Nanobody substitutions against a bacterial RelE/ParE family toxin

The target is a type II toxin-antitoxin system toxin of the RelE/ParE family, from bacteria: MARVVRRRPQARIDLAEYAIFIARENPDAAEKFLNAAQATFQTLLAMPGMGSLCHFSNPELQGIRRWAIKGFDKYLIFYQPIDDGIEVVRIIHASRDIEKIFEAQE
The starting design is a nanobody, and both chains are numbered straight along the sequence shown: EVQLVESGGGLVQPGGSLRLSCAASGRTAFIVYMAWFRQAPGQEREFVAGIDAWEGDTLYADSVRGRFTNSRDNSKNTLYLQMNSLRAEDTAVYYCAAGALGRFIEERDEKNMDYWGQGTLVTVSS
The structures and the binding outcomes below are all computed, the latter from a model's own rating of the interface, and nothing here is measured.

1. Trial 1 combines R27->I in CDR1, D52->E in CDR2 and G102->T in CDR3. In the baseline, R27 packs against the target's P27 and forms salt bridges with its D28 and E31, D52 pairs with the target's R12, and G102 only grazes I20. It would seem that the trio leaves predicted affinity for the target far lower, so the baseline stays. The model finds no reliable placement for this variant, so its new contacts can't be read. A likely factor is that isoleucine has no charge to offer D28 and E31, though the three substitutions are not separated.

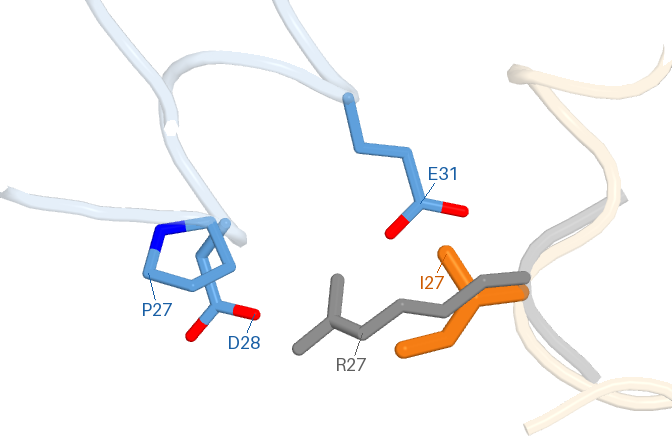
R27->I laid onto the earlier design's pose, with the old side chain gray, the new one orange and target residues P27, D28 and E31 blue. These views use one predicted model apiece and draw its polar contacts as dashes; the text goes by what most predictions agree on, which may be fewer bonds.

2. Trial 2 brings together Y33->F in CDR1 with E55->D and D57->I in CDR2. Y33 has no steady target contact. E55 packs on the target's R6 and R7, hydrogen-bonds to the backbone of R7 and forms salt bridges with R7 and R12, while D57 pairs with R6. Taken together, the three appear binding-neutral in the model, and the baseline stays. D55 keeps only the R12 salt bridge and I57 touches nothing steadily, but D52 now pairs with R7, and W54 gives up R12 for L34 and Q38. The new contacts may offset the lost ones.

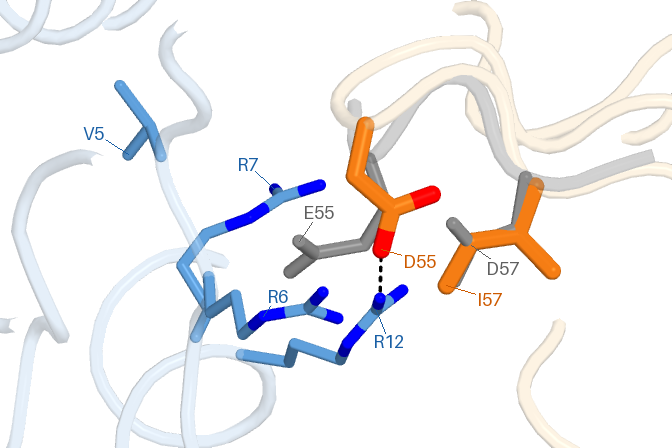
E55->D and D57->I, with target residues V5, R6, R7 and R12.

3. Trial 3 pairs A29->V in CDR1 with L101->I and G102->Q in CDR3. A29 packs on the target's E31, L101 on A16 and I20, and G102 barely reaches I20. The short version for this trio: likely no change in binding, by prediction, and the baseline stays. V29 adds L34 to its contacts, I101 trades I20 for L34, and Q102 packs on I20. I105 also gains E17, while R108 comes close to R12, a like charge. V29 and I101 are still small and greasy, which probably explains why the surface tolerates them.

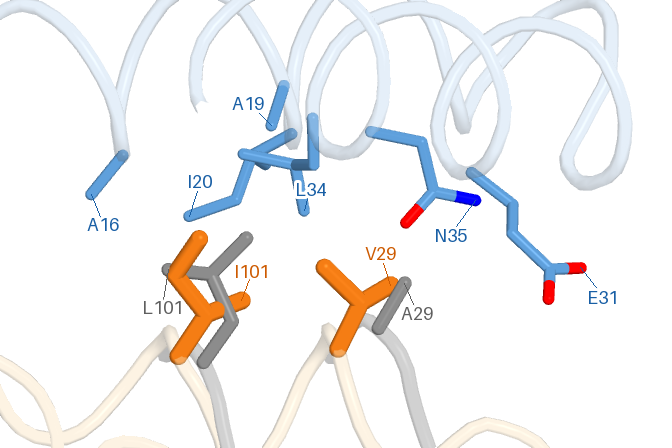
A29->V and L101->I, with target residues A16, A19, I20, E31, L34 and N35.

4. Trial 4 joins Y33->A in CDR1, E55->D in CDR2 and M113->Y in CDR3. Neither Y33 nor M113 has a steady target contact, and E55 holds R6 and R7 as described in trial 2, with salt bridges to R7 and R12. Provided these substitutions are present, the binder's predicted hold on the target holds about level, and the baseline stays. D55 keeps both salt bridges. D52 swaps R12 for R7, and W54 leaves R12 for L34 and A37. Aspartate carries the same charge as glutamate, which likely lets it stand in here.

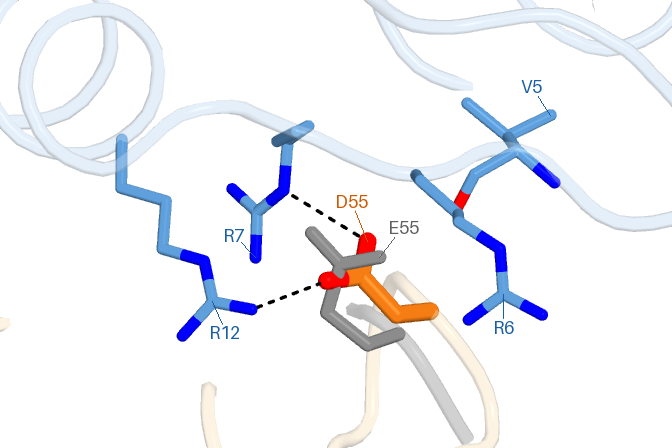
E55->D, with target residues V5, R6, R7 and R12.

5. Trial 5 makes G26->E and Y33->W in CDR1 and G102->L in CDR3. G26 brushes the target's E31, Y33 has no steady contact, and G102 brushes I20. When you put all three into the binder, predicted affinity for the target falls steeply, and the baseline stays. The modelled complex is too uncertain to show what the new side chains touch. One possible cost is a negative E26 set near the negative E31, but the bulkier W33 and L102 are equally open to suspicion.

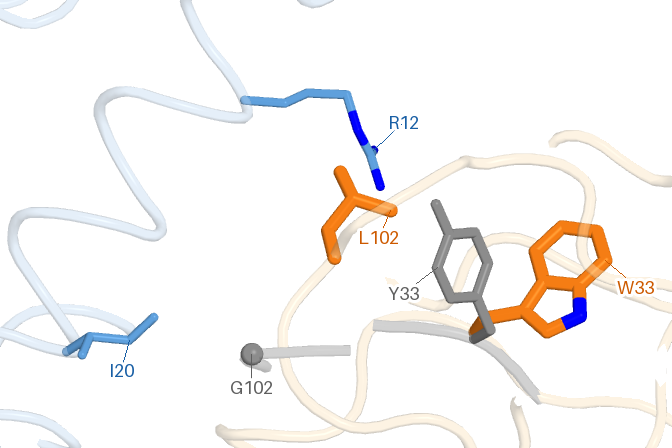
Y33->W and G102->L laid onto the earlier design's pose, with target residues R12 and I20.

6. Trial 6 returns to the same positions with G26->Y, Y33->W and G102->A. The baseline residues are unchanged: G26 lightly touching E31, Y33 free of steady contact, G102 lightly touching I20. Basically, this trio pushes predicted binding sharply downward, and the baseline stays. Again there is no dependable pose to read. Y26 is uncharged, so repulsion from E31 cannot be the reason here. Added bulk at 26 or 33 could be, but the trial does not say which.

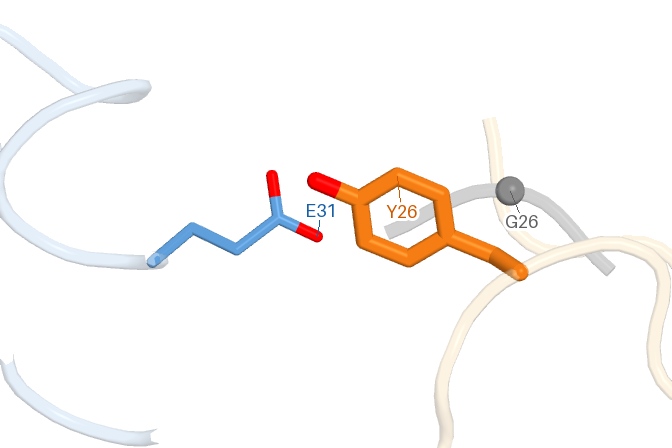
G26->Y laid onto the earlier design's pose, with target residue E31.

7. Trial 7 changes R27->M and F30->K in CDR1 and D57->W in CDR2. R27 packs on P27 and pairs with D28 and E31, F30 packs on A30, E31 and L34, and D57 pairs with R6. It would seem that this set leaves predicted affinity for the target far lower, and the baseline stays. The model commits to no placement, so the effect on each contact is unknown. A plausible reason is that a charged lysine suits the greasy A30 and L34 poorly, with the loss of charge at 27 as a rival explanation.

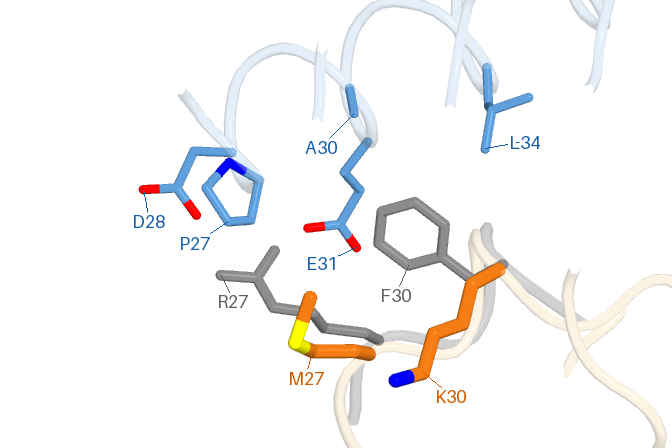
R27->M and F30->K laid onto the earlier design's pose, with target residues P27, D28, A30, E31 and L34.

8. Trial 8 has two substitutions, F30->L in CDR1 and L101->H in CDR3. F30 packs on A30, E31 and L34, and L101 on A16 and I20. Taken as a pair, they appear to disfavor binding strongly in the model, and the baseline stays. No trustworthy pose emerges to show the new contacts. Histidine is more polar than leucine and probably fits the A16 and I20 patch less well, while L30 stays greasy but loses the aromatic ring. The pair is never split.

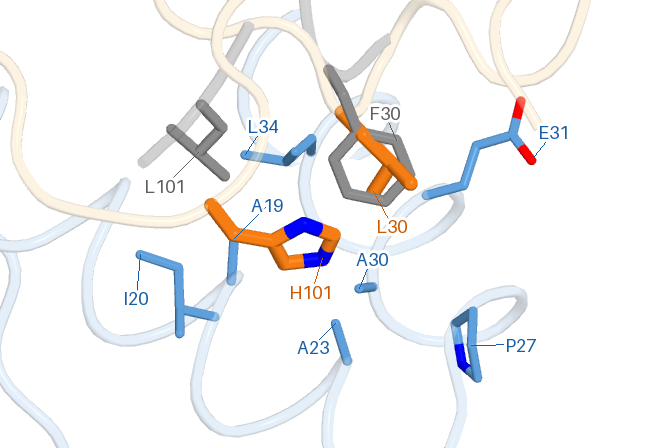
F30->L and L101->H, with target residues A19, I20, A23, P27, A30, E31 and L34.

9. Trial 9 alters three CDR2 positions: D52->E, E55->N and D57->P. D52 pairs with R12, E55 with R7 and R12, and D57 with R6. The short version for this set: likely no change in predicted binding, and the baseline stays. The pose shifts. E52 now pairs with both R7 and R12, N55 hydrogen-bonds to Q42, bonds backbone to backbone with V5 and packs on L45, and P57 packs on V4. W54 gains Q38 and F41 but loses R12, and R27 loses P27. The longer E52 may make up for some of the charge lost at 55 and 57.

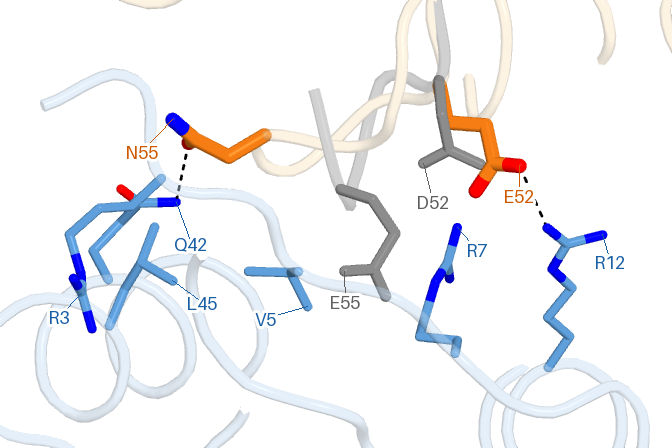
D52->E and E55->N, with the old binder laid onto the new pose and target residues R3, V5, R7, R12, Q42 and L45.

10. Trial 10 combines R27->L in CDR1, D57->N in CDR2 and F104->N in CDR3. R27 packs on P27 and pairs with D28 and E31, D57 pairs with R6, and F104 has no steady contact. Provided the three are present, the binder's predicted hold on the target loosens greatly, and the baseline stays. The model offers no firm pose. As with the other greasy residues tried at 27, leucine cannot answer the charges on D28 and E31, which is a likely contributor but not an isolated one.

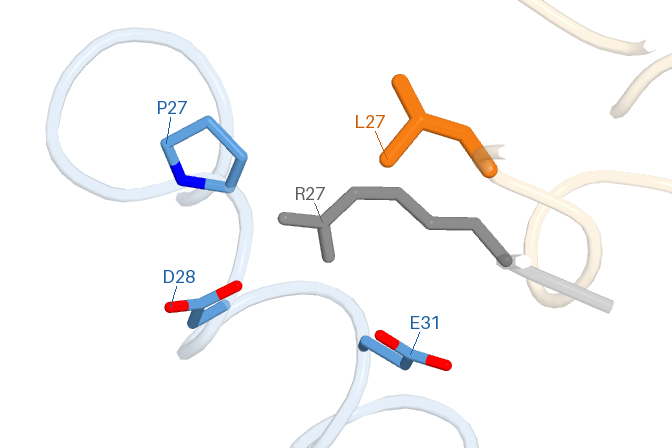
R27->L, with target residues P27, D28 and E31.

11. Trial 11 makes V32->E in CDR1 and G99->A in CDR3. Neither V32 nor G99 has a steady target contact. When you put both into the binder, predicted affinity for the target rises by a large margin, so both are carried forward in a new baseline. E32 forms salt bridges with R7 and R12, while A99 still touches nothing. D52 also pairs with R7, F30 reaches A23, and W54 gains L34 but loses R12. The new negative charge facing two arginines is the likeliest reason, though G99->A is not tested apart from it.

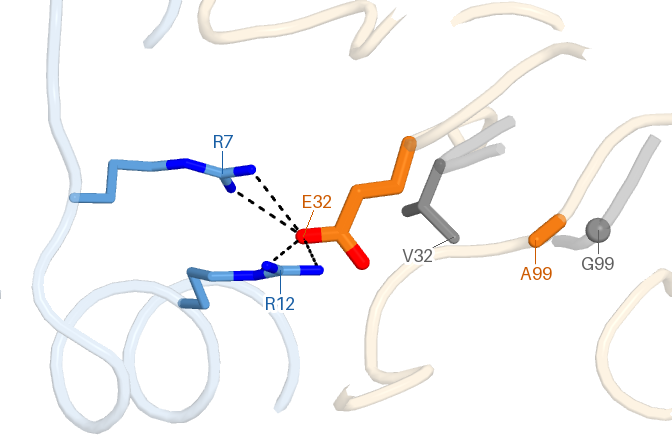
V32->E and G99->A, with target residues R7 and R12.

12. Trial 12 puts A29->K and E32->G in CDR1 and W54->E in CDR2. In the new baseline, A29 packs on E31 and L34, E32 pairs with R7 and R12, and W54 packs on R7, L15, L34, A37, Q38 and F41. Basically, this set pushes predicted binding sharply downward, and the baseline stays. The variant has no settled pose to inspect. Glycine gives up the charge at 32 and glutamate gives up the broad greasy face at 54, and either loss could be responsible.

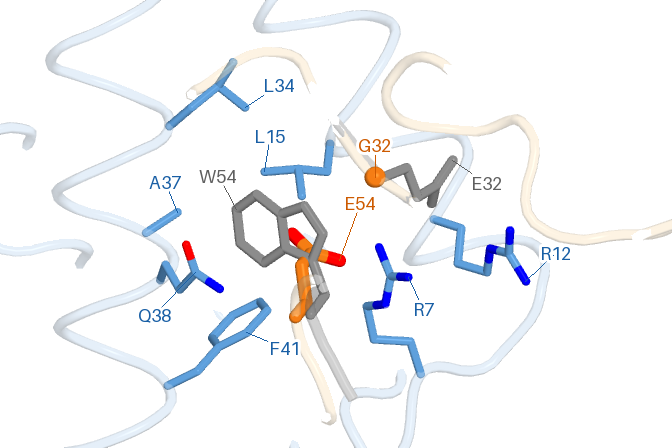
E32->G and W54->E laid onto the earlier design's pose, with target residues R7, R12, L15, L34, A37, Q38 and F41.

13. Trial 13 stays in CDR2 with D52->E, W54->I and D57->I. D52 pairs with R7, W54 has the wide contact set just described, and D57 pairs with R6. It would seem that this trio leaves predicted affinity for the target far lower, and the baseline stays. E52 keeps its salt bridge with R7, I57 has no steady contact, and I54 holds R7, Q38 and F41 but loses L15, L34 and A37. Isoleucine is greasy but smaller than tryptophan and not aromatic, so it probably covers too little here.

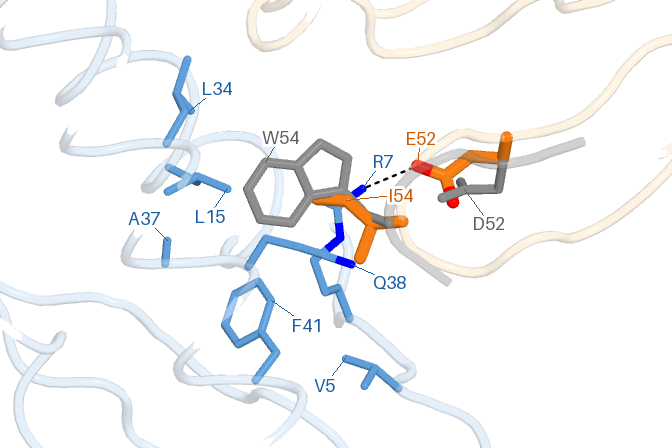
D52->E and W54->I, with target residues V5, R7, L15, L34, A37, Q38 and F41.

14. Trial 14 makes E55->D and T58->K in CDR2 and G102->S in CDR3. E55 packs on R6, forms salt bridges with R6 and R7 and hydrogen-bonds to the backbone of R7. T58 has no steady contact, and G102 just meets A16. Taken together, the three appear to favor binding in the model, a plain gain, and all are carried forward in a new baseline. D55 now only skims V5, K58 touches nothing steadily, and S102 still just meets A16. Elsewhere, R103 packs on E17 and I105 on P9. The direct contacts at the changed positions do not explain the gain.

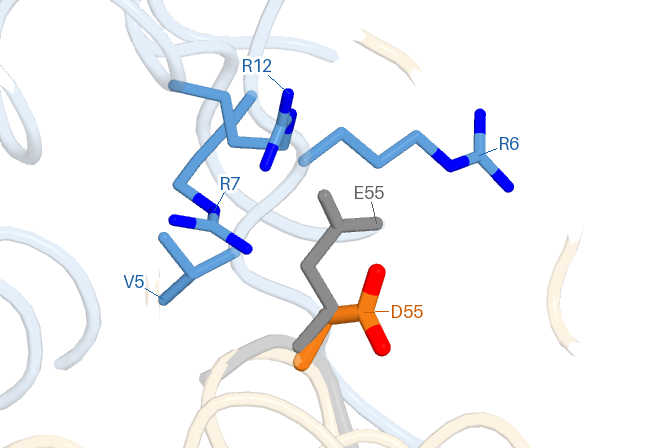
E55->D, with target residues V5, R6, R7 and R12.

15. Trial 15 combines R27->M in CDR1 with R103->I and I105->F in CDR3. R27 packs on P27 and E31 and pairs with D28 and E31. R103 packs on E17 and I20 but sits near R24, a like charge, and I105 packs on P9, R12 and I13. The short version for this set: likely worse binding, by prediction, and the baseline stays. M27 keeps the packing but not the salt bridges, I103 packs on I13 and E17, and F105 has only a slight touch on R12. The larger phenylalanine seems not to fit where isoleucine did, though the lost charge at 27 may matter as much.

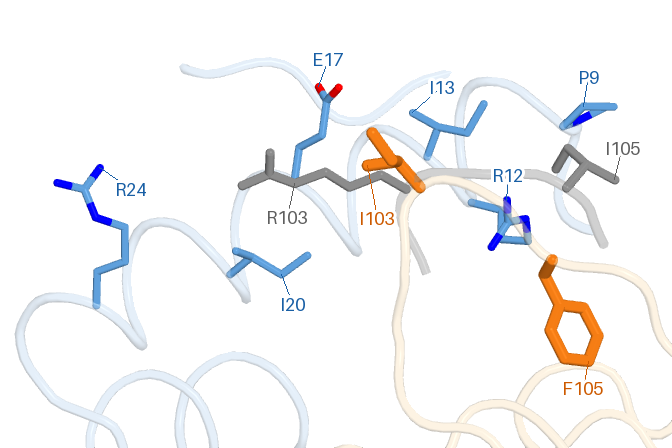
R103->I and I105->F, with target residues P9, R12, I13, E17, I20 and R24.

16. Trial 16 changes D52->E and D55->W in CDR2 and F104->Y in CDR3. D52 pairs with R7, D55 skims V5, and F104 has no steady contact. Provided these are present, the binder's predicted hold on the target loosens greatly, and the baseline stays. W55 packs on V5, R7, A11, R12, L15, F41 and V88, and D57 pairs with R6 and R7. E52 keeps R7, and Y104 lightly touches R12. Against that, R27 loses P27, E32 loses R7, and the backbone of A53 loses its hydrogen bond to Q38. The contact changes alone don't settle why the drop is so large.

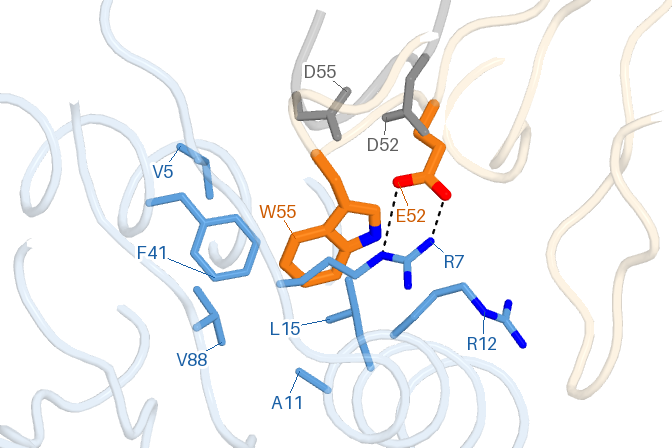
D52->E and D55->W, with target residues V5, R7, A11, R12, L15, F41 and V88.

17. Trial 17 has two CDR3 substitutions, S102->V and I105->D. S102 just meets A16, and I105 packs on P9, R12 and I13. When you put both into the binder, predicted affinity for the target falls steeply, and the baseline stays. The backbone of V102 hydrogen-bonds to R12, but D105 has no steady contact, and R103 no longer packs on E17. A small charged side chain is a poor substitute for isoleucine beside P9 and I13, which is the likelier reason, although S102->V is not ruled out.

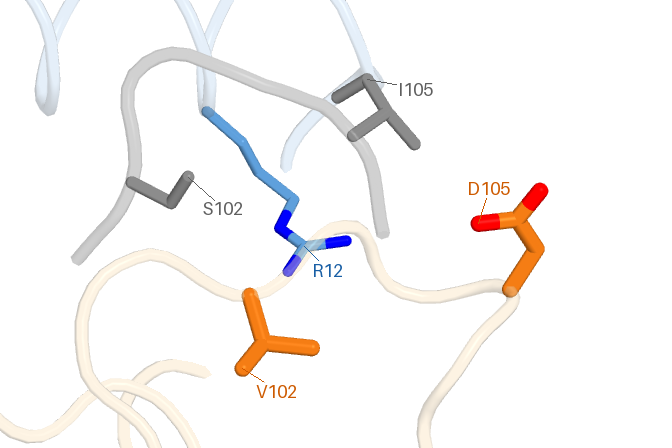
S102->V and I105->D, with the old binder laid onto the new pose and target residue R12.

18. Trial 18 pairs R27->Y in CDR1 with R103->V in CDR3. R27 packs on P27 and E31 and pairs with D28 and E31, while R103 packs on E17 and I20 near the like-charged R24. Basically, the pair pushes predicted binding nowhere, and the baseline stays. Y27 packs on P27, D28 and E31 and hydrogen-bonds to D28, and V103 packs on A16 and E17. The backbones of T28 and A29 now hydrogen-bond to E31, while D52 loses R7. Tyrosine is both polar and aromatic, which may let it replace much of what the arginine does.

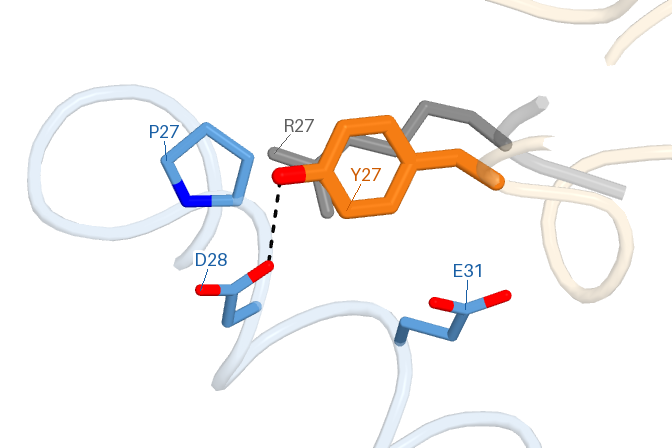
R27->Y, with target residues P27, D28 and E31.

The best design overall is the one from trial 14, predicted to bind far better than the start. It carries V32->E, E55->D, T58->K, G99->A and G102->S: EVQLVESGGGLVQPGGSLRLSCAASGRTAFIEYMAWFRQAPGQEREFVAGIDAWDGDKLYADSVRGRFTNSRDNSKNTLYLQMNSLRAEDTAVYYCAAAALSRFIEERDEKNMDYWGQGTLVTVSS

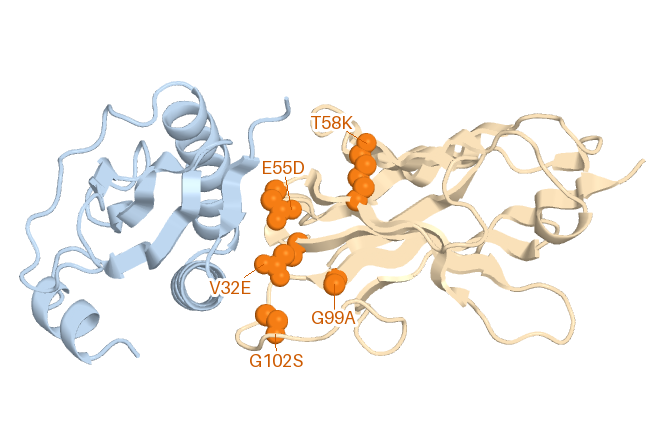
The whole final complex, with the target pale blue, the binder pale orange and the side chains that differ from the start shown as orange spheres.

What this target wants from a binder

The predictions favor a binder that sets negative charge against the target's R7 and R12 and greasy side chains against its helices. E32 and D52 supply the charge. Glutamate at 32 arrives with the largest predicted gain. At 52, glutamate can still pair with R7, but its trials range from neutral to far worse, always in company, so aspartate is the safer choice. Positions 55 and 57 look more forgiving: aspartate at 55 is never part of a predicted loss, and D57->I is tolerated in trial 2. Tryptophan at 55 appears only in a steep loss.

Position 54 wants a broad aromatic to cover L15, L34, A37 and F41, since both sets that replace the tryptophan fall far. F30 is best kept beside A23, A30 and L34, as both of its replacements also sit in large losses. Small greasy residues suit 29 and 101.

Near D28 and E31, position 27 favors arginine, with tyrosine a possible alternative. Isoleucine, leucine and methionine there appear only in weaker sets. Position 105 favors isoleucine against P9 and I13, and both aspartate and the larger phenylalanine come with losses. R103 looks replaceable by valine. At 102, serine and glutamine are tolerated, while threonine, leucine, alanine and valine appear only in losing sets that also carry other suspects. Tryptophan at 33 is best avoided, with the same doubt.